# Self-test: an antibody against an Hsp20 family protein

The target is an Hsp20/alpha crystallin family protein from Syntrophobacteraceae.

Target sequence: MPAFDISETDDHIVVRADLPGIDAKDLDINLSGNVLSISGEKKKEQEQKDENHYSIERQFGSFCRTFTVPAEVKEEGIEATYKDGVLRLKIPKAESAKRRKIEVKQV

Starting antibody, heavy chain then light chain, each numbered sequentially from its first residue: VH: QVQLVQSGAEVKKPGSSVKVSCKASGYSFTSYFMHWVRQAPGQGLEWMGWIDPYDGETQYNEKFKGRVTITADKSTSTAYMELSSLRSEDTAVYYCARLAGIDHYWGQGTTVTVSS VL: DIQMTQSPSSLSASVGDRVTITCKASQNVKNLRAWYQQKPGKAPKSLISSGSNLASGVPSRFSGSGSGTDFTLTISSLQPEDFATYFCQQSRFYPITFGQGTKVEIK

This is the structural model for those sequences.
Amino acid sequence: MPAFDISETDDHIVVRADLPGIDAKDLDINLSGNVLSISGEKKKEQEQKDENHYSIERQFGSFCRTFTVPAEVKEEGIEATYKDGVLRLKIPKAESAKRRKIEVKQV
Amino acid sequence: QVQLVQSGAEVKKPGSSVKVSCKASGYSFTSYFMHWVRQAPGQGLEWMGWIDPYDGETQYNEKFKGRVTITADKSTSTAYMELSSLRSEDTAVYYCARLAGIDHYWGQGTTVTVSS
Amino acid sequence: DIQMTQSPSSLSASVGDRVTITCKASQNVKNLRAWYQQKPGKAPKSLISSGSNLASGVPSRFSGSGSGTDFTLTISSLQPEDFATYFCQQSRFYPITFGQGTKVEIK
Repeated sequence: MPAFDISETDDHIVVRADLPGIDAKDLDINLSGNVLSISGEKKKEQEQKDENHYSIERQFGSFCRTFTVPAEVKEEGIEATYKDGVLRLKIPKAESAKRRKIEVKQV
Repeated sequence: QVQLVQSGAEVKKPGSSVKVSCKASGYSFTSYFMHWVRQAPGQGLEWMGWIDPYDGETQYNEKFKGRVTITADKSTSTAYMELSSLRSEDTAVYYCARLAGIDHYWGQGTTVTVSS
Repeated sequence: DIQMTQSPSSLSASVGDRVTITCKASQNVKNLRAWYQQKPGKAPKSLISSGSNLASGVPSRFSGSGSGTDFTLTISSLQPEDFATYFCQQSRFYPITFGQGTKVEIK
């Protein structure tokens, strides 16, 4: 199971995950309400028939991780990147999740 | 109102560098990536890279072979793009852009002409 | 890099015509796709984001539809101000890539 870090500022949320050896096309990111779903697949190399395996410790296969994001967000503003084996999501908060001054109508 | 206001046109010689600025207003500068995109005369759009103004992280289009550097100054809400070792093929209009949200916003463009 | 191929590369049309511009992506870009309008000497203007969301101030005669590999921009009744070049864009994979453009000319 890959490790995920979630952090929050006044205006946005950042998610980072170390996901080495994954092709970006094999990553899926979905947001439904406040539930963020990140799934993917780390594929095994083609088998080399002239290799005799001495030790096999690397992990392969599918993962799925879900989170409840800590604030309402602008789904349309999410930007995701995958660089140097790190997945990064930048998630702007909705206006309702920021401090607001409410002007009283009627003097 | 979201506005992206860029620095003025530049004429440069081959082998020199150019640095274009983009001042953002009307939104949380640190909540969105700032992208740079260029357009050569009569050509399509070519993405150059992005910066996250919150922490300074960047990603660049490999086509520029390390010639592009993107920076941001949180205190002035201004992003910068520097292109070095200029060639005549770098003659283009350079845009900063916010490419996230329902509305995408583009600066007015900065014309850079590279000629002898 | 994801190739974005627009069809047609140019067209001539009359005011009131229905115009359809198609974009084919070399991989599935899901809803991480957009359409822009550009007039000579001007910056691109946002028309459609996230596959089908109309940008603020864009007339309802513009619509986006289709899939992550084959998607369209439709102008239901062409107006004089719609003569411009139109670009598709994908942002699922880096580098971000754009279609080559479709020039819509007055007949």

Every structure and binding effect described here is computed, not measured in a laboratory.

## 1. Heavy E57D + heavy A100P + light N53T

What happens to affinity for the target when heavy E57D + heavy A100P + light N53T is introduced into the starting binder?

Predicted affinity falls sharply, so the starting design remains the best design so far. In the heavy chain, E57 (CDR-H2) forms a salt bridge with the target's R88, and A100 (CDR-H3) rests against the target's G77 and E79. Light N53 (CDR-L2) makes only marginal contact with E76. The model cannot place this candidate reliably, so its new contacts are unknown. One plausible reason is that proline stiffens the CDR-H3 backbone, right beside G101, whose own backbone hydrogen-bonds to the backbone of E76. The three changes came together, so the blame cannot be divided.

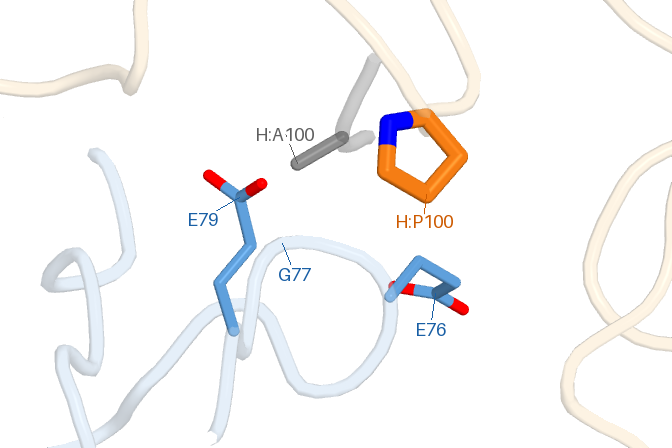
Heavy A100P laid onto the earlier design's pose, near target residues E76, G77 and E79; the old side chain is gray, the new one orange and the target blue. Here and below, any dashes link polar atoms that lie close in one sampled model; the text counts only contacts that most of the models share.

## 2. Heavy S28Y + light K30Y

Would heavy S28Y + light K30Y hurt how this binder sticks to the target?

Yes, it's predicted to hurt, and by a wide margin; the best design so far is unchanged. Heavy S28 (CDR-H1) is a small residue that hydrogen-bonds to the target's D11 and sits against it. Light K30 (CDR-L1) pairs its positive charge with the negative charge of D28. With both replaced by tyrosine, no trustworthy placement emerges. Tyrosine is much bulkier than serine, so crowding around D11 may contribute, though the pair of changes hides which one matters more.

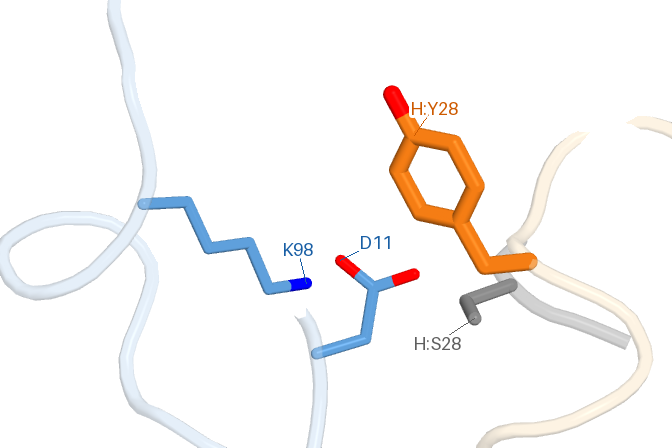
Heavy S28Y laid onto the earlier design's pose, with target residues D11 and K98.

## 3. Heavy T30Q + heavy E57R

Can you tell me whether heavy T30Q + heavy E57R improves or worsens binding to the target?

Worsens it, by a large predicted margin, and neither change is kept. Heavy T30 (CDR-H1) hydrogen-bonds to the target's K90 through its backbone, a kind of contact that does not depend directly on the side chain. Heavy E57 is different: its side chain supplies the negative charge that meets R88. Arginine there would set positive against positive, a likely source of trouble. The model offers no dependable pose to check this, and T30Q may also play a part.

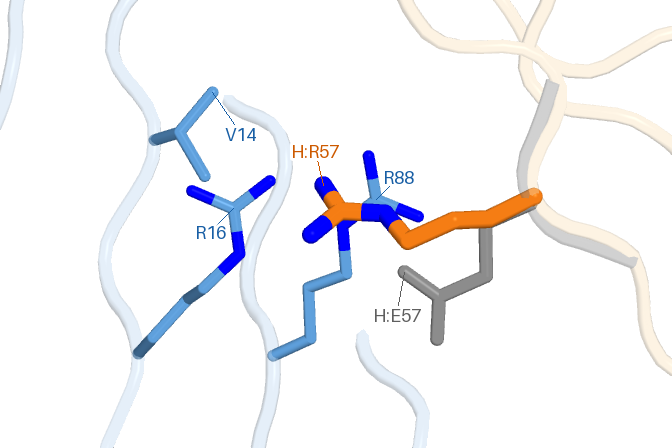
Heavy E57R laid onto the earlier design's pose, with target residues V14, R16 and R88.

## 4. Light N53S + light R92Q

Evaluate the effect of light N53S + light R92Q on the affinity of the binder for the target.

Predicted affinity decreases greatly, and the best design so far stays put. Light N53 has little to lose, since it only grazes the target's E76. Light R92 (CDR-L3) does more: its side chain hydrogen-bonds to the backbone of K25 and L27. Glutamine is polar too, but shorter and uncharged, so it may not replace arginine's reach. That makes R92Q the likelier culprit, although the two changes were not separated and the new pose is unreliable.

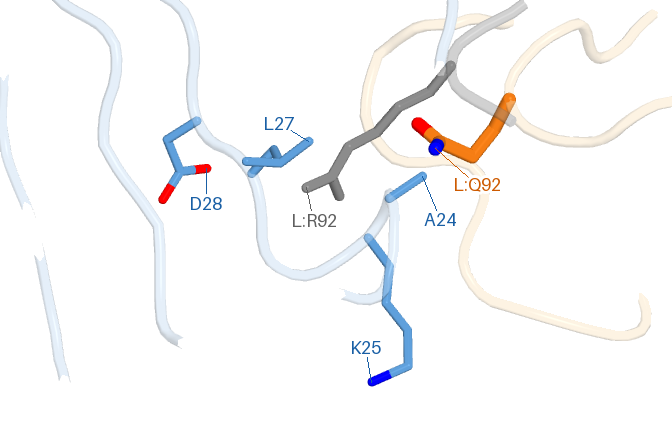
Light R92Q, with target residues A24, K25, L27 and D28.

## 5. Heavy E57Y + light Y94R

When comparing with the running best, could you kindly tell me if the heavy E57Y + light Y94R version has improved binding to the target?

Yes, predicted binding has improved, and by a lot. Both changes are carried forward in the new best design so far. Heavy Y57 gives up the salt bridge with the target's R88 but still lies against it. Light R94 (CDR-L3) replaces a tyrosine that sat against T81, and its side chain now hydrogen-bonds to the backbone of A80. Nearby, heavy Q59 gains a hydrogen bond to T81, while F33 loses its backbone hydrogen bond to E79 and D52 no longer packs against R88. Tyrosine's broad aromatic ring may suit the long arginine side chain even without a charge pair. How much of the gain belongs to each change remains open.

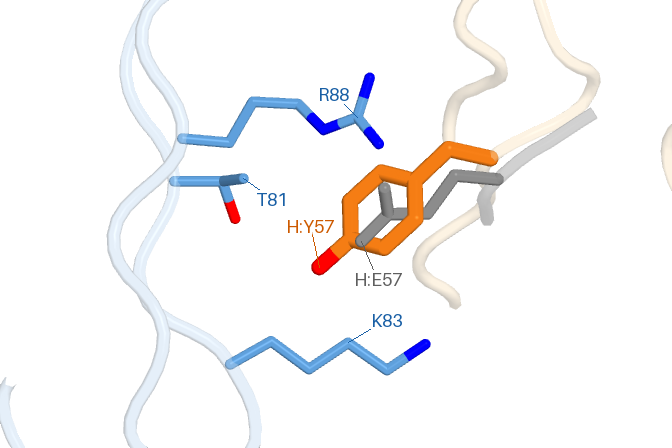
Heavy E57Y, with target residues T81, K83 and R88.

## 6. Heavy Y32F + heavy Y57H

If we swap in the heavy Y32F + heavy Y57H variant, does the binder hold onto the target any differently?

Yes, it is predicted to lose hold badly, so Y32 and Y57 both stay. Heavy Y32 (CDR-H1) rests on the target's P92, and phenylalanine would keep the ring while dropping the hydroxyl. Heavy Y57 covers R88, where histidine offers a smaller, more polar ring. That reduced cover may matter, but the pose is too uncertain to show it, and Y32F cannot be cleared.

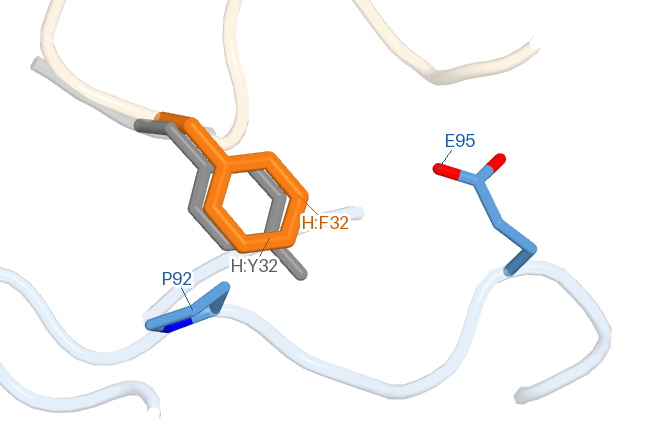
Heavy Y32F laid onto the earlier design's pose, with target residues P92 and E95.

## 7. Heavy Y57W + heavy A100K + light R92Y

What happens to affinity for the target when heavy Y57W + heavy A100K + light R92Y is introduced into the binder?

Affinity is predicted to drop steeply, and the best design so far is retained. Before the change, heavy Y57 lies against the target's R88 and the small A100 fits against G77 and E79. Light R92 hydrogen-bonds to the backbone of K25 and L27 and, in this version of the design, also forms a salt bridge with D28. Tyrosine cannot supply the positive charge that D28 meets, which may be part of the problem. Because the modelled placement is not credible and three positions moved at once, this is not a clean test of tryptophan at 57.

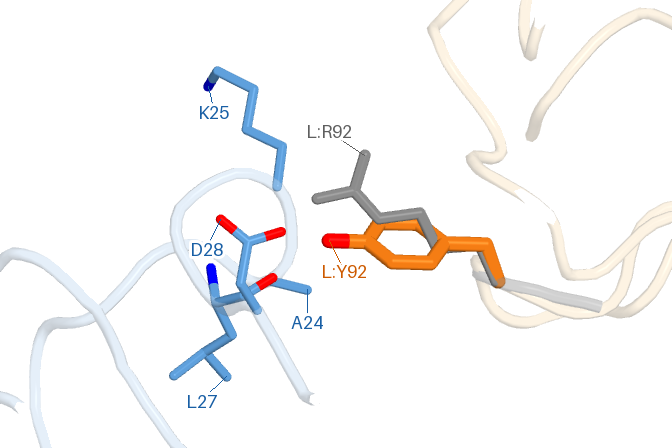
Light R92Y laid onto the earlier design's pose, with target residues A24, K25, L27 and D28.

## 8. Heavy S28H + heavy Y32I + heavy G101N

Would heavy S28H + heavy Y32I + heavy G101N hurt how this binder sticks to the target?

Yes, the prediction is a severe loss, and nothing is carried forward. Heavy S28 hydrogen-bonds to the target's D11, Y32 covers P92, and G101 (CDR-H3) joins its backbone to that of E76. Glycine has no side chain, so asparagine adds bulk where the two backbones meet, one possible reason for the loss. The other two changes disturb working contacts as well, and the model settles on no clear arrangement.

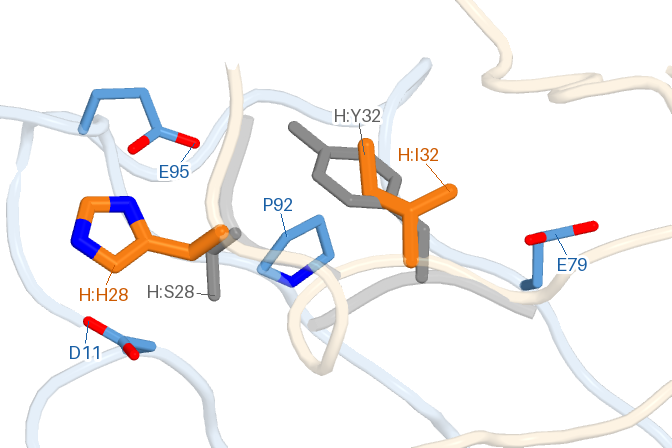
Heavy S28H and Y32I laid onto the earlier design's pose, with target residues D11, E79, P92 and E95.

## 9. Heavy Y54H + heavy G101K + heavy I102A

Can you tell me whether heavy Y54H + heavy G101K + heavy I102A improves or worsens binding to the target?

It worsens binding markedly in the prediction, leaving the best design so far in place. Heavy Y54 (CDR-H2) sits on the target's T9 and H12, while I102 (CDR-H3) rests on E76, next to the backbone link made by G101. Lysine at 101 again puts a side chain, this time a long one, where glycine had none, and that may disturb the close approach. Y54H and I102A also alter contact residues, so the cause stays shared, and no sound pose is available to settle it.

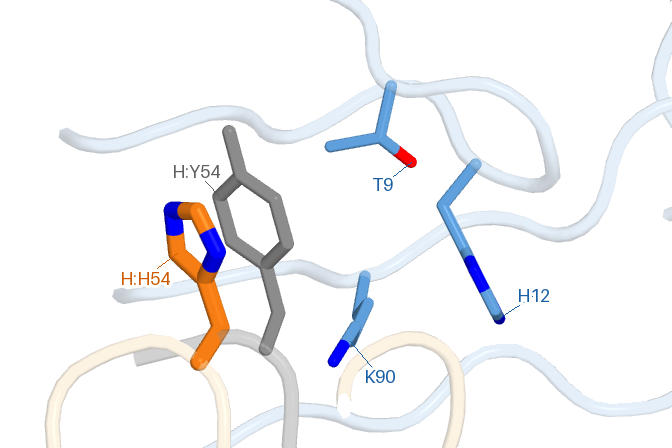
Heavy Y54H, with target residues T9, H12 and K90.

## 10. Heavy F33N + heavy W50E + light N31H

Evaluate the effect of heavy F33N + heavy W50E + light N31H on the affinity of the binder for the target.

Predicted affinity increases, a plain gain, and all three changes join the best design so far. Heavy F33 (CDR-H1) had packed against the target's E79, R88 and K90; N33 touches only E79 but regains a backbone hydrogen bond to it. Heavy W50 (CDR-H2) had covered T81, whereas E50 sits near E79, a pairing of like charges that should not help by itself. Light H31 (CDR-L1) now rests on E75, which N31 hardly reached. D52 packs on R88 again, but Q59 loses its hydrogen bond to T81 and light R94 loses the one to A80. These contacts do not clearly explain the gain.

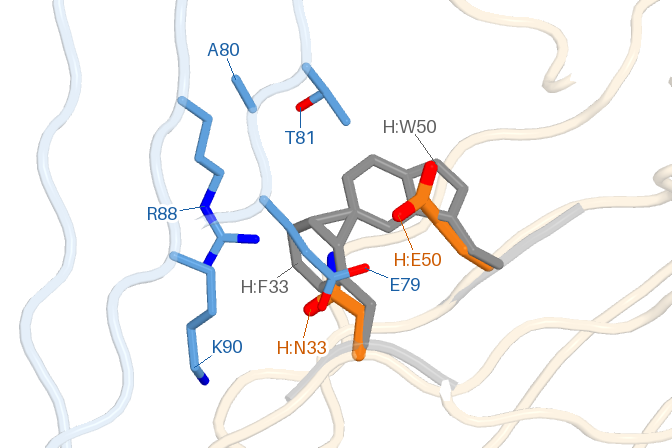
Heavy F33N and W50E, with target residues E79, A80, T81, R88 and K90.

## 11. Heavy E50D + heavy D52E + heavy Y54F

When comparing with the running best, could you kindly tell me if the heavy E50D + heavy D52E + heavy Y54F version has improved binding to the target?

No, predicted binding has declined severely, and the best design so far holds its place. All three residues are in CDR-H2, and all three changes look mild. E50 keeps its charge near the target's E79, D52 keeps the charge that forms salt bridges with R88 and K90, and Y54 keeps its ring near T9 and H12. Side-chain length at 52 may matter, since glutamate is longer than aspartate. Without a reliable pose, the known contacts do not explain so large a loss.

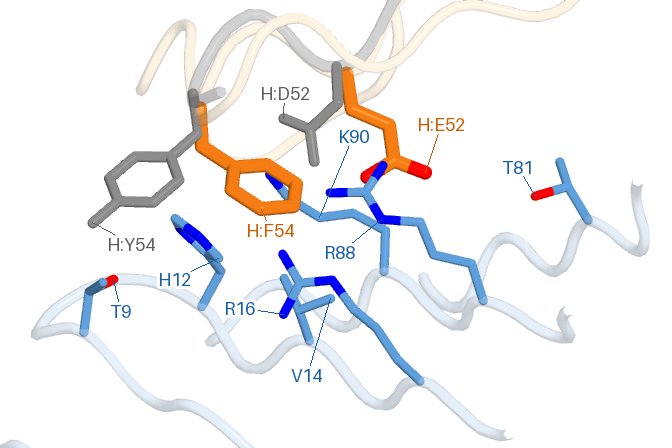
Heavy D52E and Y54F laid onto the earlier design's pose, with target residues T9, H12, V14, R16, T81, R88 and K90.

## 12. Heavy D52S + heavy Q59R

If we swap in the heavy D52S + heavy Q59R variant, does the binder hold onto the target any differently?

Yes, it is expected to lose much of its hold, so D52 and Q59 remain. Heavy D52 forms salt bridges with the target's R88 and K90, and Q59 (CDR-H2) packs against K83. The likely problem is charge: serine removes a negative partner from two basic residues, while arginine brings a positive charge up to a third. The computed pose is not firm enough to confirm this or to weigh one change against the other.

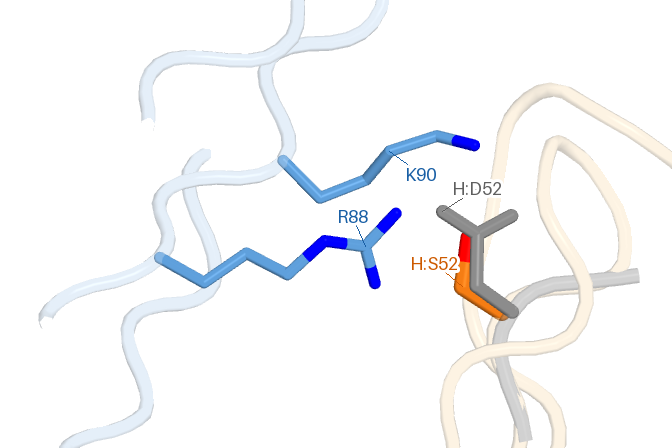
Heavy D52S laid onto the earlier design's pose, with target residues R88 and K90.

## 13. Heavy N33H + heavy I102R + light K30H

What happens to affinity for the target when heavy N33H + heavy I102R + light K30H is introduced into the binder?

Predicted affinity holds about steady, so the best design so far is not replaced. Heavy H33 keeps the backbone hydrogen bond to the target's E79 and adds contact with K90. Heavy R102 has only a glancing touch on E76, where I102 had packed, and light H30 gives up the salt bridge with D28. Elsewhere, heavy Y57 gains packing and a hydrogen bond at T81, while light H31 drops its contact with E75. Gains and losses may roughly cancel.

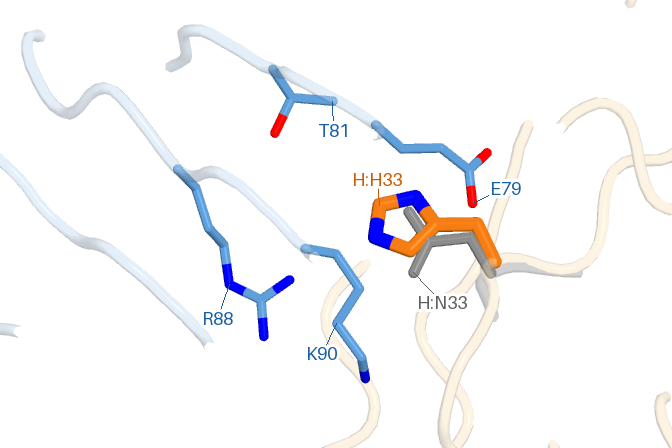
Heavy N33H, with target residues E79, T81, R88 and K90.

## 14. Light H31N + light F93Y

Would light H31N + light F93Y hurt how this binder sticks to the target?

Yes, it's predicted to hurt, plainly though not drastically, and neither change is adopted. Light H31N restores the starting residue, and its contact with the target's E75 disappears. Light Y93 (CDR-L3) still packs on A24 and K25, as F93 did. Heavy D52 also loses its packing on R88. The smaller asparagine may simply leave E75 uncovered, but the added hydroxyl at 93 could matter too.

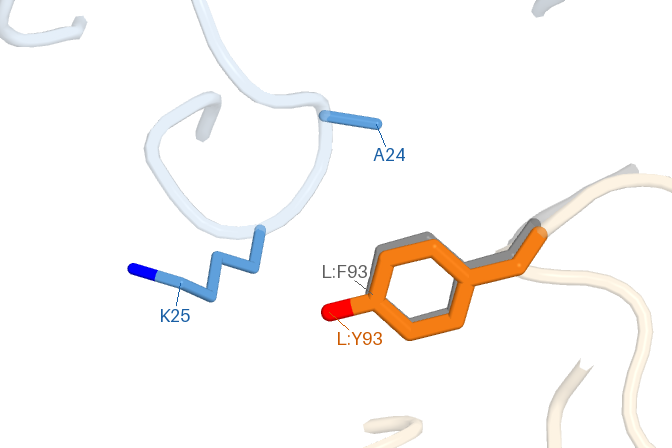
Light F93Y, with target residues A24 and K25.

## 15. Heavy E50R + light Q27E + light R92M

Can you tell me whether heavy E50R + light Q27E + light R92M improves or worsens binding to the target?

Worsens it, with a large predicted loss, and the best design so far stands. On paper, heavy E50R replaces a like-charge pairing with an opposite-charge one near the target's E79. Light Q27 (CDR-L1) only skirts K25. Light R92, however, uses its side chain to hydrogen-bond to the backbone of K25 and L27, and methionine, being nonpolar, is poorly suited to that job. This is a reasonable suspicion rather than a verdict, because the variant has no dependable pose and the changes are combined.

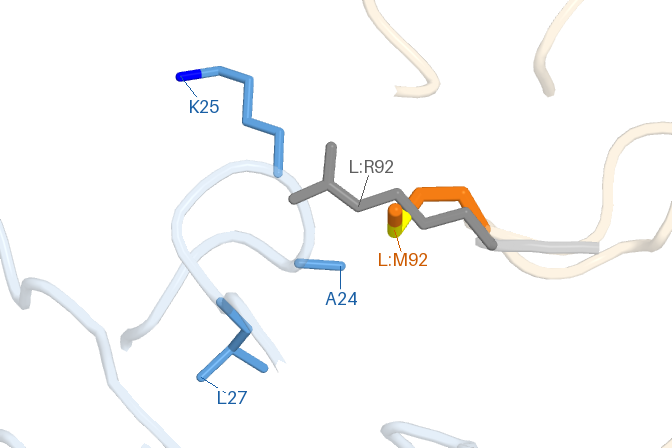
Light R92M laid onto the earlier design's pose, with target residues A24, K25 and L27.

## Which design comes out on top?

The overall best is the candidate from section 10. It differs from the start by heavy F33N + heavy W50E + heavy E57Y + light N31H + light Y94R, and it is predicted to bind far better than the start.

Final design, heavy chain then light chain: VH: QVQLVQSGAEVKKPGSSVKVSCKASGYSFTSYNMHWVRQAPGQGLEWMGEIDPYDGYTQYNEKFKGRVTITADKSTSTAYMELSSLRSEDTAVYYCARLAGIDHYWGQGTTVTVSS VL: DIQMTQSPSSLSASVGDRVTITCKASQNVKHLRAWYQQKPGKAPKSLISSGSNLASGVPSRFSGSGSGTDFTLTISSLQPEDFATYFCQQSRFRPITFGQGTKVEIK

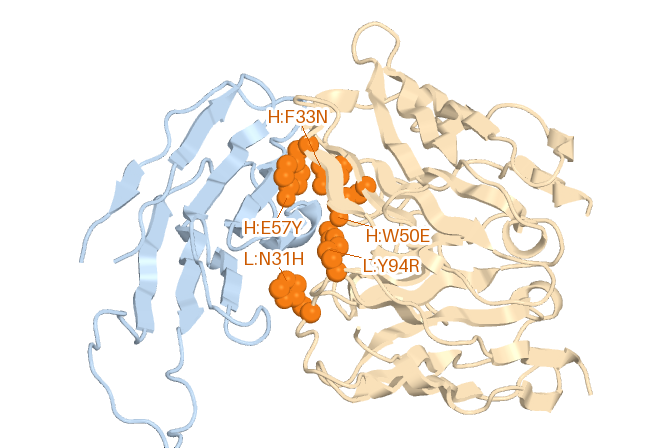
The whole final complex, with the target in pale blue, the binder in pale orange and the side chains that differ from the start as orange spheres.

## What does this target want from a binder?

The predictions favor matching the target's charges. Its basic stretch, R16, R88 and K90, meets acidic heavy D52 and D55. D52 is best left alone, since both replacements came with large losses, though never by themselves. D55 was not tested. At heavy 57, tyrosine against R88 belongs to the best design, while aspartate, arginine, histidine and tryptophan all appeared in failing combinations.

On the light chain, R92 should stay a long, positively charged side chain that can hydrogen-bond near K25 and L27; glutamine, tyrosine and methionine each coincided with a large loss. K30 looks more negotiable, because one combination without its salt bridge held steady. Histidine at 31 is favored but not proven essential.

Small residues suit the tight spots: heavy S28 by D11, and A100 and G101 by G77, E79 and E76. Bulky replacements there are best avoided. Keep aromatic rings at heavy Y32 over P92 and Y54 over T9 and H12, and be wary even of mild changes to them. I102 seems more tolerant, as arginine there was part of the steady combination.

Since every candidate combined changes, these are leads to test one at a time, not settled rules.